The target is an Imm8 family immunity protein from Roseovarius sp.

Target sequence: MLDPEVKSIDWVDAFPPNDGTPAMLAMTASIGERGNDAADNFQLIVCNPAWIATQVPNCSGLWPRGMLIVETITPGHVQKTLEALVYQFRRSHSWPAFTERLSRYLLWEYEDFNLPMGEPVVP

Starting binder sequence: SKFKKLLKVLKKIFIKFFKVDEKEFEKLGLEKYSDENFEEFIKKVIKAIKKLKKKKKKIPLRAFNFFLRYASLLGYKLSPETLEEIKKLR

Backbone model:
């Protein structure tokens, strides 16, 4: 049974003022087993609805994979939300199963490295 | 500035995802670039990634796709020539 945890979160931007201004930040999270120093890296864009509203009119659409949309972007709220996601999948039967589920929301560093040999994509 | 944000994301990718030590990353001299020479900056990055591919069997190029998406979301554009160079990194 896995015991995954968020080891660290690296923010590359200053946090926006809490005034409703459109904001979009990049982050990297290190996630691994509790009690083990090894961790996998994941990437995520964090943005608010105001920023989304600036983007969608200027494109045919925005596929939000790898995005977390929150009203107010704060370190504590984002960390708690990420920890809840990690906790939600803690009962995965293996680390690959856990990372596969996380990859639905986060951008895992080894995505596509561990895909089994499958049939070609045919329309 | 948005270029400084972009450079911070790239540095994180090279160190954490590509396993390049910080001194090796800083030798690339990427801090001299700006919005005004963004195409030259990207071509330098592509060259660095090509060198890494020759030295290492696998690097997680997906992290570079994230970087490119982040750049696009910040408003950067690339010429069709440069986009073709990126496609050849596979």
């Amino acid at each position: 049974m896995l015991d995954p945890e968020v080891k660290s979160i690296d923010w590359v931007d200053a946090f926006p003022p809490n005034d409703g201004t459109p904001a979009m930040l990049a982050m990297t999270a290190s996630i691994g087993e509790r009690g083990n120093d090894a961790a996998d890296n994941f990437q995520l864009i964090v943005c608010n609805p105001a920023w989304i509203a600036t983007q969608v009119p200027n494109c045919s659409g925005l596929w939000p994979r790898g995005m977390l949309i929150v009203e107010t972007i704060t370190p504590g709220h984002v960390q708690k939300t990420l920890e809840a996601l990690v906790y939600q999948f803690r009962r995965s039967h293996s680390w690959p199963a856990f990372t596969e589920r996380l990859s639905r929301y986060l951008l895992w560093e080894y995505e596509d490295f561990n895909l089994p040999m499958g049939e070609p994509v045919v329309p | 500035s948005k270029f400084k944000k972009l450079l911070k994301v790239l540095k994180k990718i090279f160190i954490k995802f590509f396993k390049v030590d910080e001194k090796e990353f800083e030798k690339l001299g990427l801090e001299k670039y700006s919005d005004e020479n963004f195409e030259e900056f990207i071509k330098k990055v592509i060259k660095a990634i090509k060198k890494l591919k020759k030295k290492k069997k696998k690097i997680p190029l997906r992290a570079f796709n994230f970087f490119l998406r982040y750049a696009s979301l910040l408003g950067y554009k690339l010429s069709p020539e440069t986009l073709e160079e990126i496609k050849k990194l596979r």

All structures and binding effects described here are computed predictions, and none has been measured.

## Trial 1: Loop positions 19 and 60

Q: What happens when the binder takes Lys19→Leu and Pro60→Leu?

A: The pair is computed to be strongly unfavorable, so the starting binder remains the working design. Both loop residues have only glancing contacts beforehand, Lys19 with the target's Asn41 and Pro60 with its Glu109 and Phe113. The variant has no reliable binding pose, a loss that such light contacts do not explain.

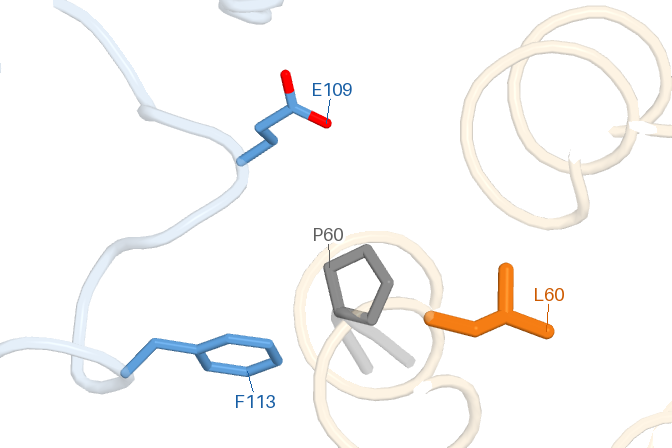
Pro60→Leu near target Glu109 and Phe113, overlaid on the earlier pose, with the old side chain gray, the new one orange and target residues blue. In every panel, a dashed line is a polar contact in that particular model; the text goes by what most predictions agree on, which may be fewer bonds.

## Trial 2: Tryptophan at 70

Q: How does Tyr70→Trp fare in the binder's fourth helix?

A: It is computed to be highly unfavorable and is dropped. Tyr70 rests against the target's Met24, Ala26 and Ile45, whereas the tryptophan variant cannot be placed with confidence. This nonpolar patch may have too little room for the larger double ring.

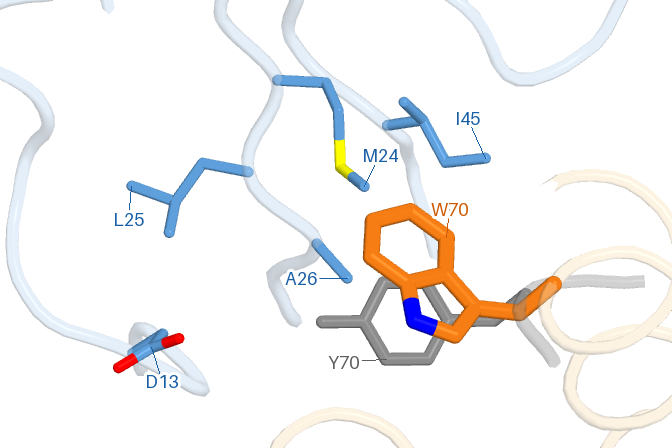
Tyr70→Trp beside target Asp13, Met24, Ala26 and Ile45.

## Trial 3: Two phenylalanines

Q: What do Phe17→Ile and Phe66→Leu do together?

A: Their effect is computed to be very unfavorable. The binder's Phe17, in the first helix, lies across target Thr28, Asn41, Gln43 and Glu109. Its Phe66, in the fourth, meets target Ala26, Gln43, Leu44, Ile45 and Leu107. No dependable pose survives. Smaller branched side chains may cover these strands less well than flat rings, though either substitution could be responsible.

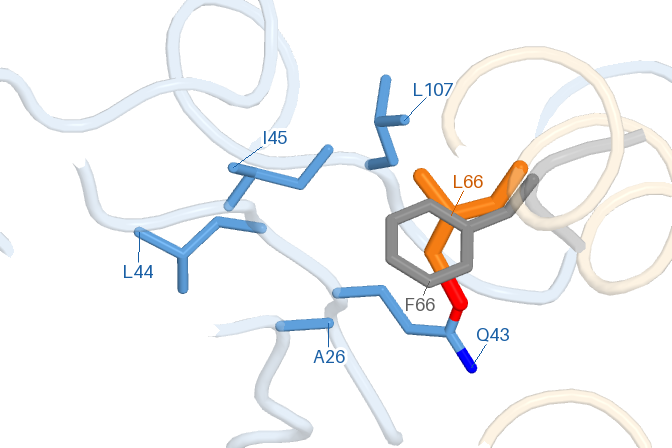
Phe66→Leu among target Ala26, Gln43, Leu44, Ile45 and Leu107.

## Trial 4: Positions 5 and 60

Q: How does the binder respond to Lys5→Arg with Pro60→Ser?

A: This combination is computed to be favorable and becomes the working design. In the first helix, Lys5 simply leans on the target's Asp13, while Arg5 forms a salt bridge with it and hydrogen bonds to the backbone of target Met24. Arginine's broad, charged tip is well suited to serving several partners.

Ser60 replaces proline's light touch with a hydrogen bond to the backbone of target Glu109, and binder Lys19 gains a salt bridge to that glutamate. Either substitution could account for the gain.

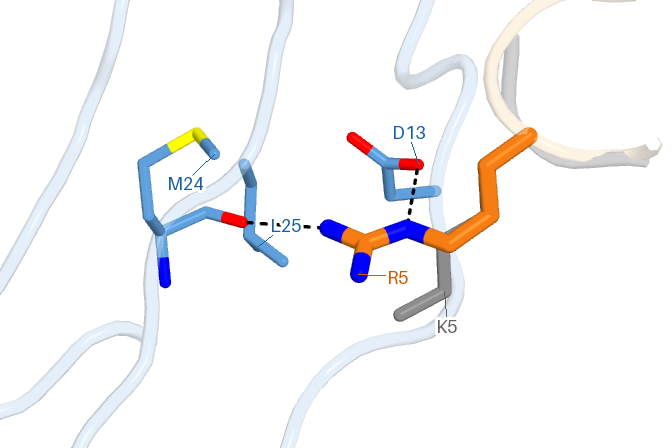
Lys5→Arg with target Asp13, Met24 and Leu25.

## Trial 5: Positions 17 and 73

Q: What is the effect of Phe17→Glu and Leu73→Ile?

A: The result is computed to be strongly unfavorable, and the working design stays. Binder Phe17 contacts the target's Glu109, so a glutamate here could bring like charges together. Binder Leu73, in the fourth helix, sits against target Ile45 and Trp51, where isoleucine's different branching might fit less well. With no trustworthy pose, both explanations are tentative.

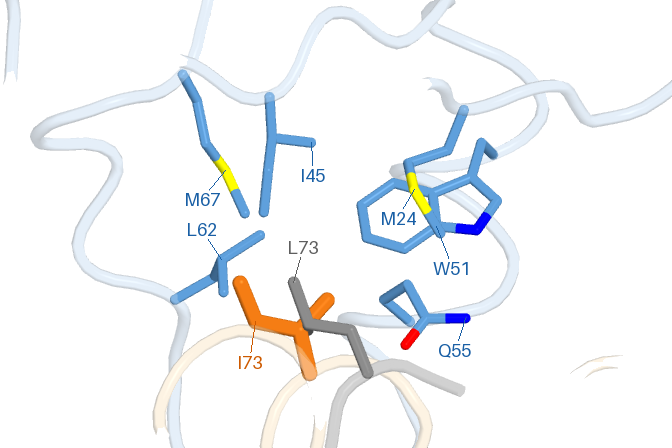
Leu73→Ile near target Met24, Ile45, Trp51 and Met67.

## Trial 6: Along the fourth helix

Q: What follows from Arg62→Thr, Phe66→Tyr, Arg69→Met and Leu73→Val?

A: The set is computed to be deeply unfavorable. Beforehand, binder Arg62 lies against target Leu107 and Glu111, and binder Arg69 hydrogen bonds to the backbone of target Trp63 and Arg65. Methionine's side chain cannot donate those bonds. The set also adds a hydroxyl to Phe66's largely nonpolar site and shortens Leu73. No clear pose emerges, and the cause cannot be narrowed down.

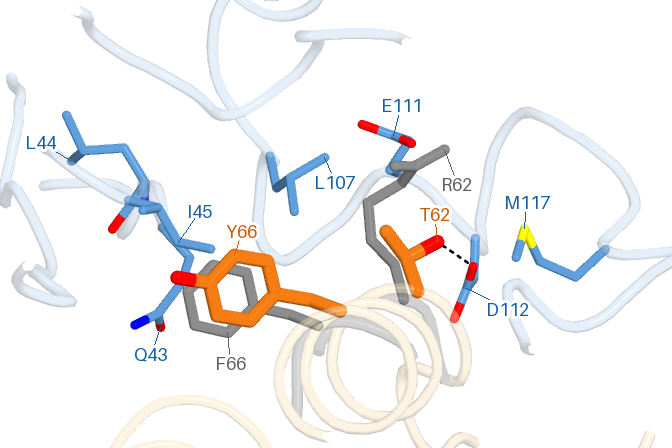
Phe66→Tyr and Arg62→Thr near target Gln43, Ile45, Leu107 and Glu111.

## Trial 7: Asparagine at 17

Q: What does Phe17→Asn do on its own?

A: This single substitution is computed to be strongly unfavorable. Where the ring spans target Thr28, Asn41, Gln43 and Glu109, asparagine only grazes Asn41, and the binder shifts. Its Arg62 gains contact with target Glu109, but Lys16 loses a hydrogen bond to the Asn41 backbone, Lys19 loses its salt bridge and Lys58 leaves target Phe113. The ring seems to anchor the pose, even though its neighbors are polar.

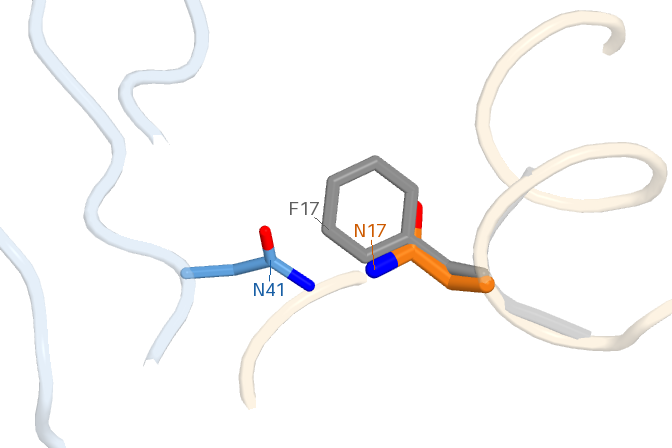
Phe17→Asn beside target Asn41, with the old binder overlaid on the new pose.

## Trial 8: Phenylalanine at 73

Q: How does Leu73→Phe change the picture?

A: The substitution is computed to be favorable and joins the working design. Leucine contacts the target's Ile45 and Trp51. Phenylalanine keeps Trp51 and reaches target Met24, Leu62 and Met67, so the larger ring probably fills this hydrophobic pocket more completely.

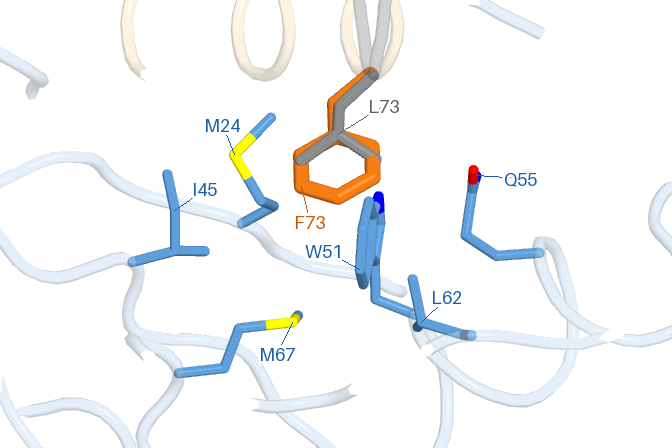
Leu73→Phe among target Met24, Ile45, Trp51, Leu62 and Met67.

## Trial 9: Proline at 60

Q: What happens with the reversal Ser60→Pro?

A: It is computed to be roughly neutral, and the working design keeps serine. Both residues lie against target Phe113. Proline gives up the hydrogen bond to the target's Glu109 backbone, and binder Lys19 loses its salt bridge. These links appear dispensable, which suggests that Arg5 supplies the gain in trial 4.

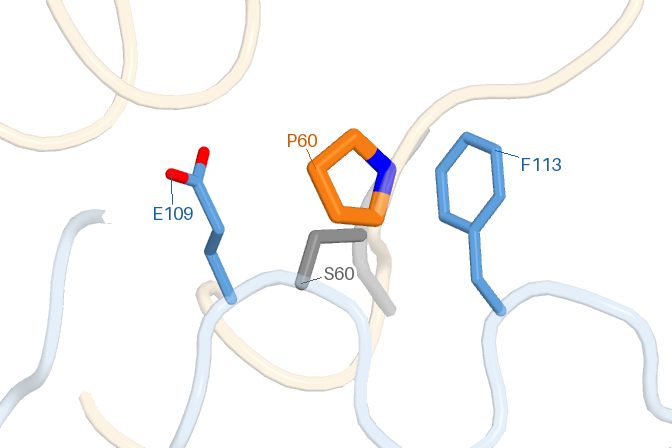
Ser60→Pro next to target Glu109 and Phe113.

## Trial 10: Positions 16 and 60

Q: What if Lys16→Asn accompanies Ser60→Pro?

A: Together they are computed to be unfavorable and are set aside. In the first helix, Asn16 keeps lysine's backbone hydrogen bond to target Asn41 but no longer nestles against that residue. Pro60 again retains target Phe113 without serine's hydrogen bond. Since proline alone makes little difference, the shorter, uncharged side chain at 16 is the likely cost.

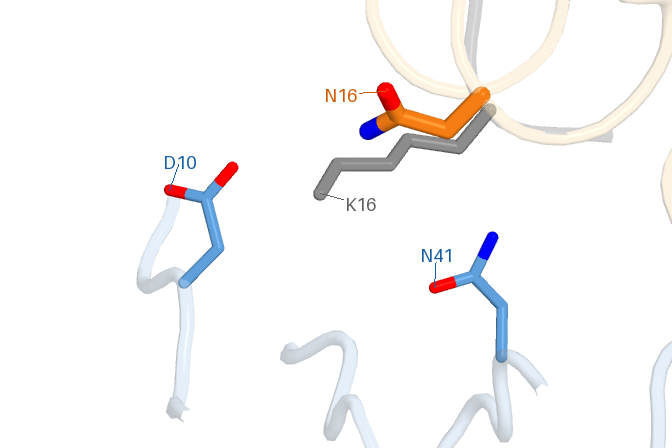
Lys16→Asn near target Asp10 and Asn41.

## Trial 11: In and around the fourth helix

Q: How do Lys58→Ala, Leu68→Met, Leu74→Met and Lys77→Tyr fare?

A: The group is computed to be very unfavorable, with no credible pose. In the working design, Lys58 reaches from a loop to target Phe113, and Leu74 touches target Met24. Binder Leu68 and Lys77 have no consistent partner on the target. Disturbed edge contacts or altered packing within the binder could each be the cause.

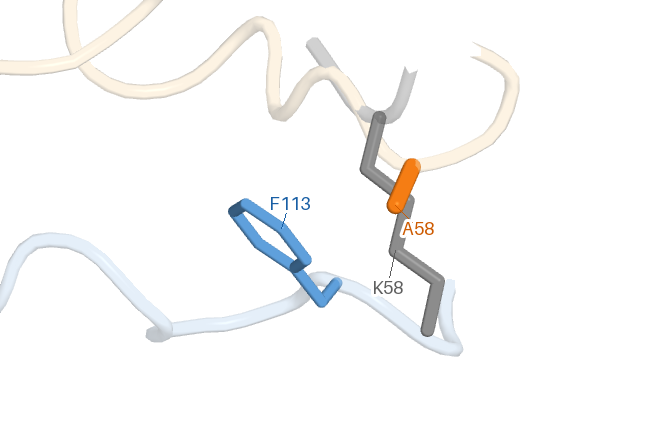
Lys58→Ala beside target Phe113, overlaid on the earlier pose.

## Trial 12: Positions 9, 16, 60 and 65

Q: What comes of combining Val9→Leu, Lys16→Asn, Ser60→Pro and Asn65→Glu?

A: The combination is computed to be favorable, and all four enter the working design. In the first helix, Leu9 meets target Val12 as valine did, and binder Lys12 now touches Val12 too. Asn16 only brushes target Asn41 and Glu109, Pro60 stays on target Phe113, and binder Lys19 loses its salt bridge. Binder position 65, in the fourth helix, has no lasting target contact before or after.

The comparison with trial 10 points to Leu9, Glu65 or both. Closer packing around Val12 may help, but the contacts explain the gain only partly.

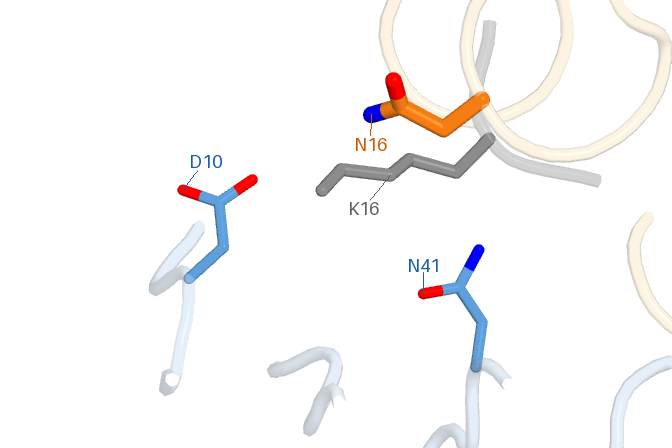
Lys16→Asn shown with target Asp10 and Asn41.

## Trial 13: Positions 9 and 62

Q: What is the effect of Leu9→His and Arg62→Glu?

A: This pair is computed to be strongly unfavorable, leaving the working design unchanged. Binder Arg62 now hydrogen bonds to target Gln43 and the backbone of Leu107 and Trp108, and lies against Glu111. Glutamate cannot donate those bonds and may be repelled by the acidic loop. Histidine also brings polarity to Leu9's contact with target Val12. The pose becomes uncertain, and either change might be why.

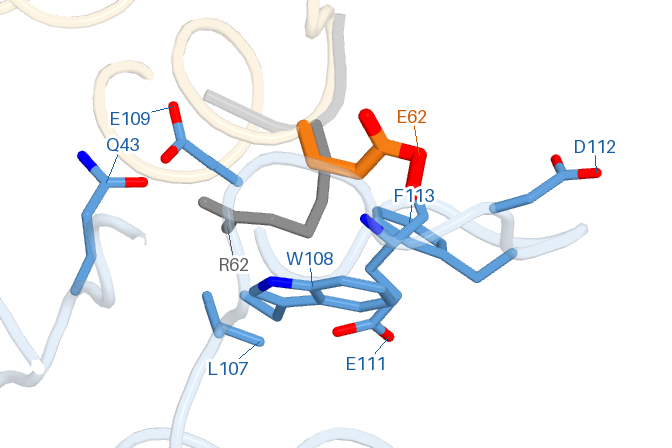
Arg62→Glu near target Gln43, Leu107, Trp108 and Glu111.

## Trial 14: Positions 5, 13, 69 and 73

Q: How does the binder take Arg5→His, Ile13→Tyr, Arg69→Met and Phe73→Met?

A: The outcome is computed to be highly unfavorable, without a reliable pose. The set removes the arginine that pairs with target Asp13, the arginine that bonds to the backbone of target Trp63 and Arg65, and the ring beside target Trp51. It also enlarges binder Ile13, which just skims target Gln43. Any of these could contribute.

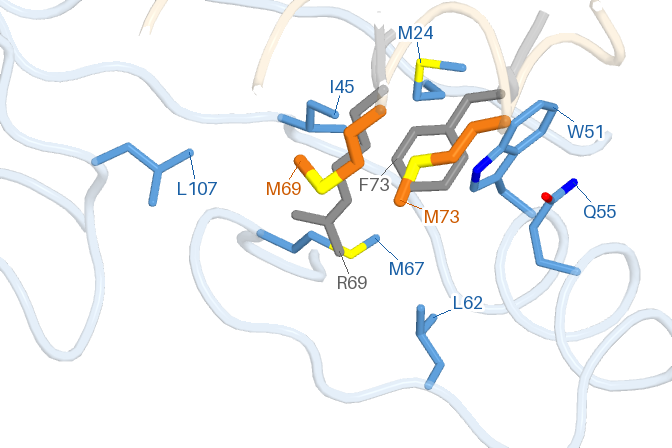
Phe73→Met and Arg69→Met near target Trp51, Leu62, Met67 and Leu107.

## Trial 15: Changing charges

Q: What do Arg5→Gln, Lys12→Glu, Asn16→Glu and Phe73→Lys do?

A: They are computed to be very unfavorable as a group, and no convincing pose is found. Binder Arg5 and Lys12 form salt bridges with target Asp13 and Asp10, while Asn16 sits near target Glu109. The substitutions make this helix more negative opposite an acidic surface and put a charge into Phe73's hydrophobic pocket. Both effects are plausibly costly.

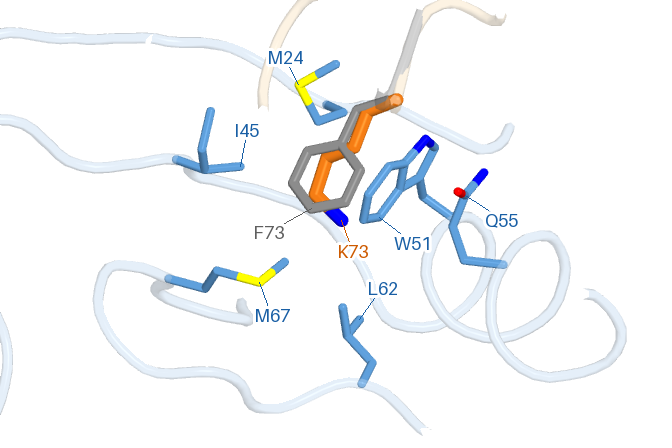
Phe73→Lys near target Met24, Ile45, Trp51 and Met67, overlaid on the earlier pose.

## Trial 16: Positions 62 and 73

Q: What happens with Arg62→Lys and Phe73→Ile?

A: The pair is computed to be strongly unfavorable and is not kept. Lys62 makes a salt bridge with target Asp112 but lacks arginine's hydrogen bonds to Gln43, Leu107 and Trp108. Ile73 still touches target Met24, Ile45 and Trp51 but misses Leu62 and Met67. Binder Arg5 gains packing against target Asp13, while Arg69 loses its bond to target Trp63 and Leu74 leaves Met24. Preserving charge and hydrophobicity seems insufficient, though the two substitutions are not separated.

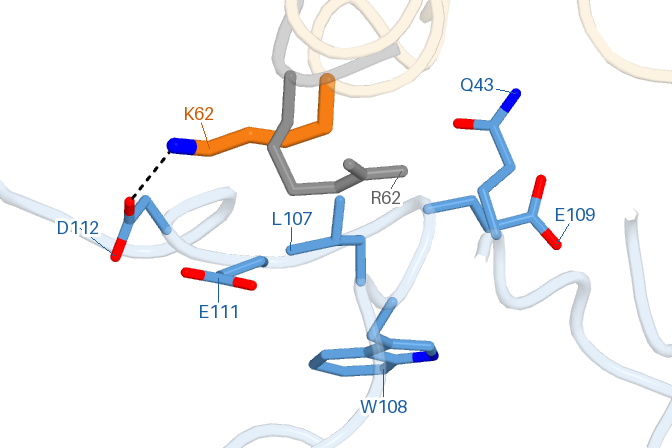
Arg62→Lys with target Gln43, Leu107, Trp108, Glu111 and Asp112.

## What the predictions favor

The best design is the one from trial 12, which has a confidently modelled interface and is computed to be far more favorable than the start. It carries Lys5→Arg, Val9→Leu, Lys16→Asn, Asn65→Glu and Leu73→Phe, with Pro60 restored.

Final binder sequence: SKFKRLLKLLKKIFINFFKVDEKEFEKLGLEKYSDENFEEFIKKVIKAIKKLKKKKKKIPLRAFEFFLRYASFLGYKLSPETLEEIKKLR

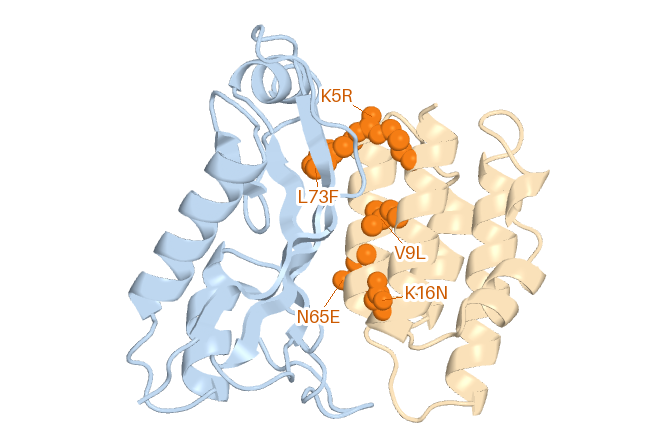
The final complex, with the target pale blue, the binder pale orange and side chains that differ from the start as orange spheres.

The predictions favor an aromatic core on the binder. Phe17 covers the target's strands around Thr28 and Gln43, Phe66 and Tyr70 meet Ala26 and Ile45, and Phe73 fills the pocket beside Trp51. Single substitutions support the choices at 17, 70 and 73, while the case for Phe66 rests on its contacts and on combined changes.

Around that core, the modelled interface favors long, basic side chains. Binder Arg5 and Lys12 pair with target Asp13 and Asp10, and binder Arg62 and Arg69 donate hydrogen bonds to the backbone of target loops. Leu9 and Leu74 add nonpolar contacts with target Val12 and Met24, and position 60 accepts proline or serine.

The clearest things to avoid are a small polar residue at 17 and tryptophan at 70. With less certainty, the predictions also discourage acidic residues facing the target's carboxylates, replacing the interface arginines, and smaller or charged side chains at 73.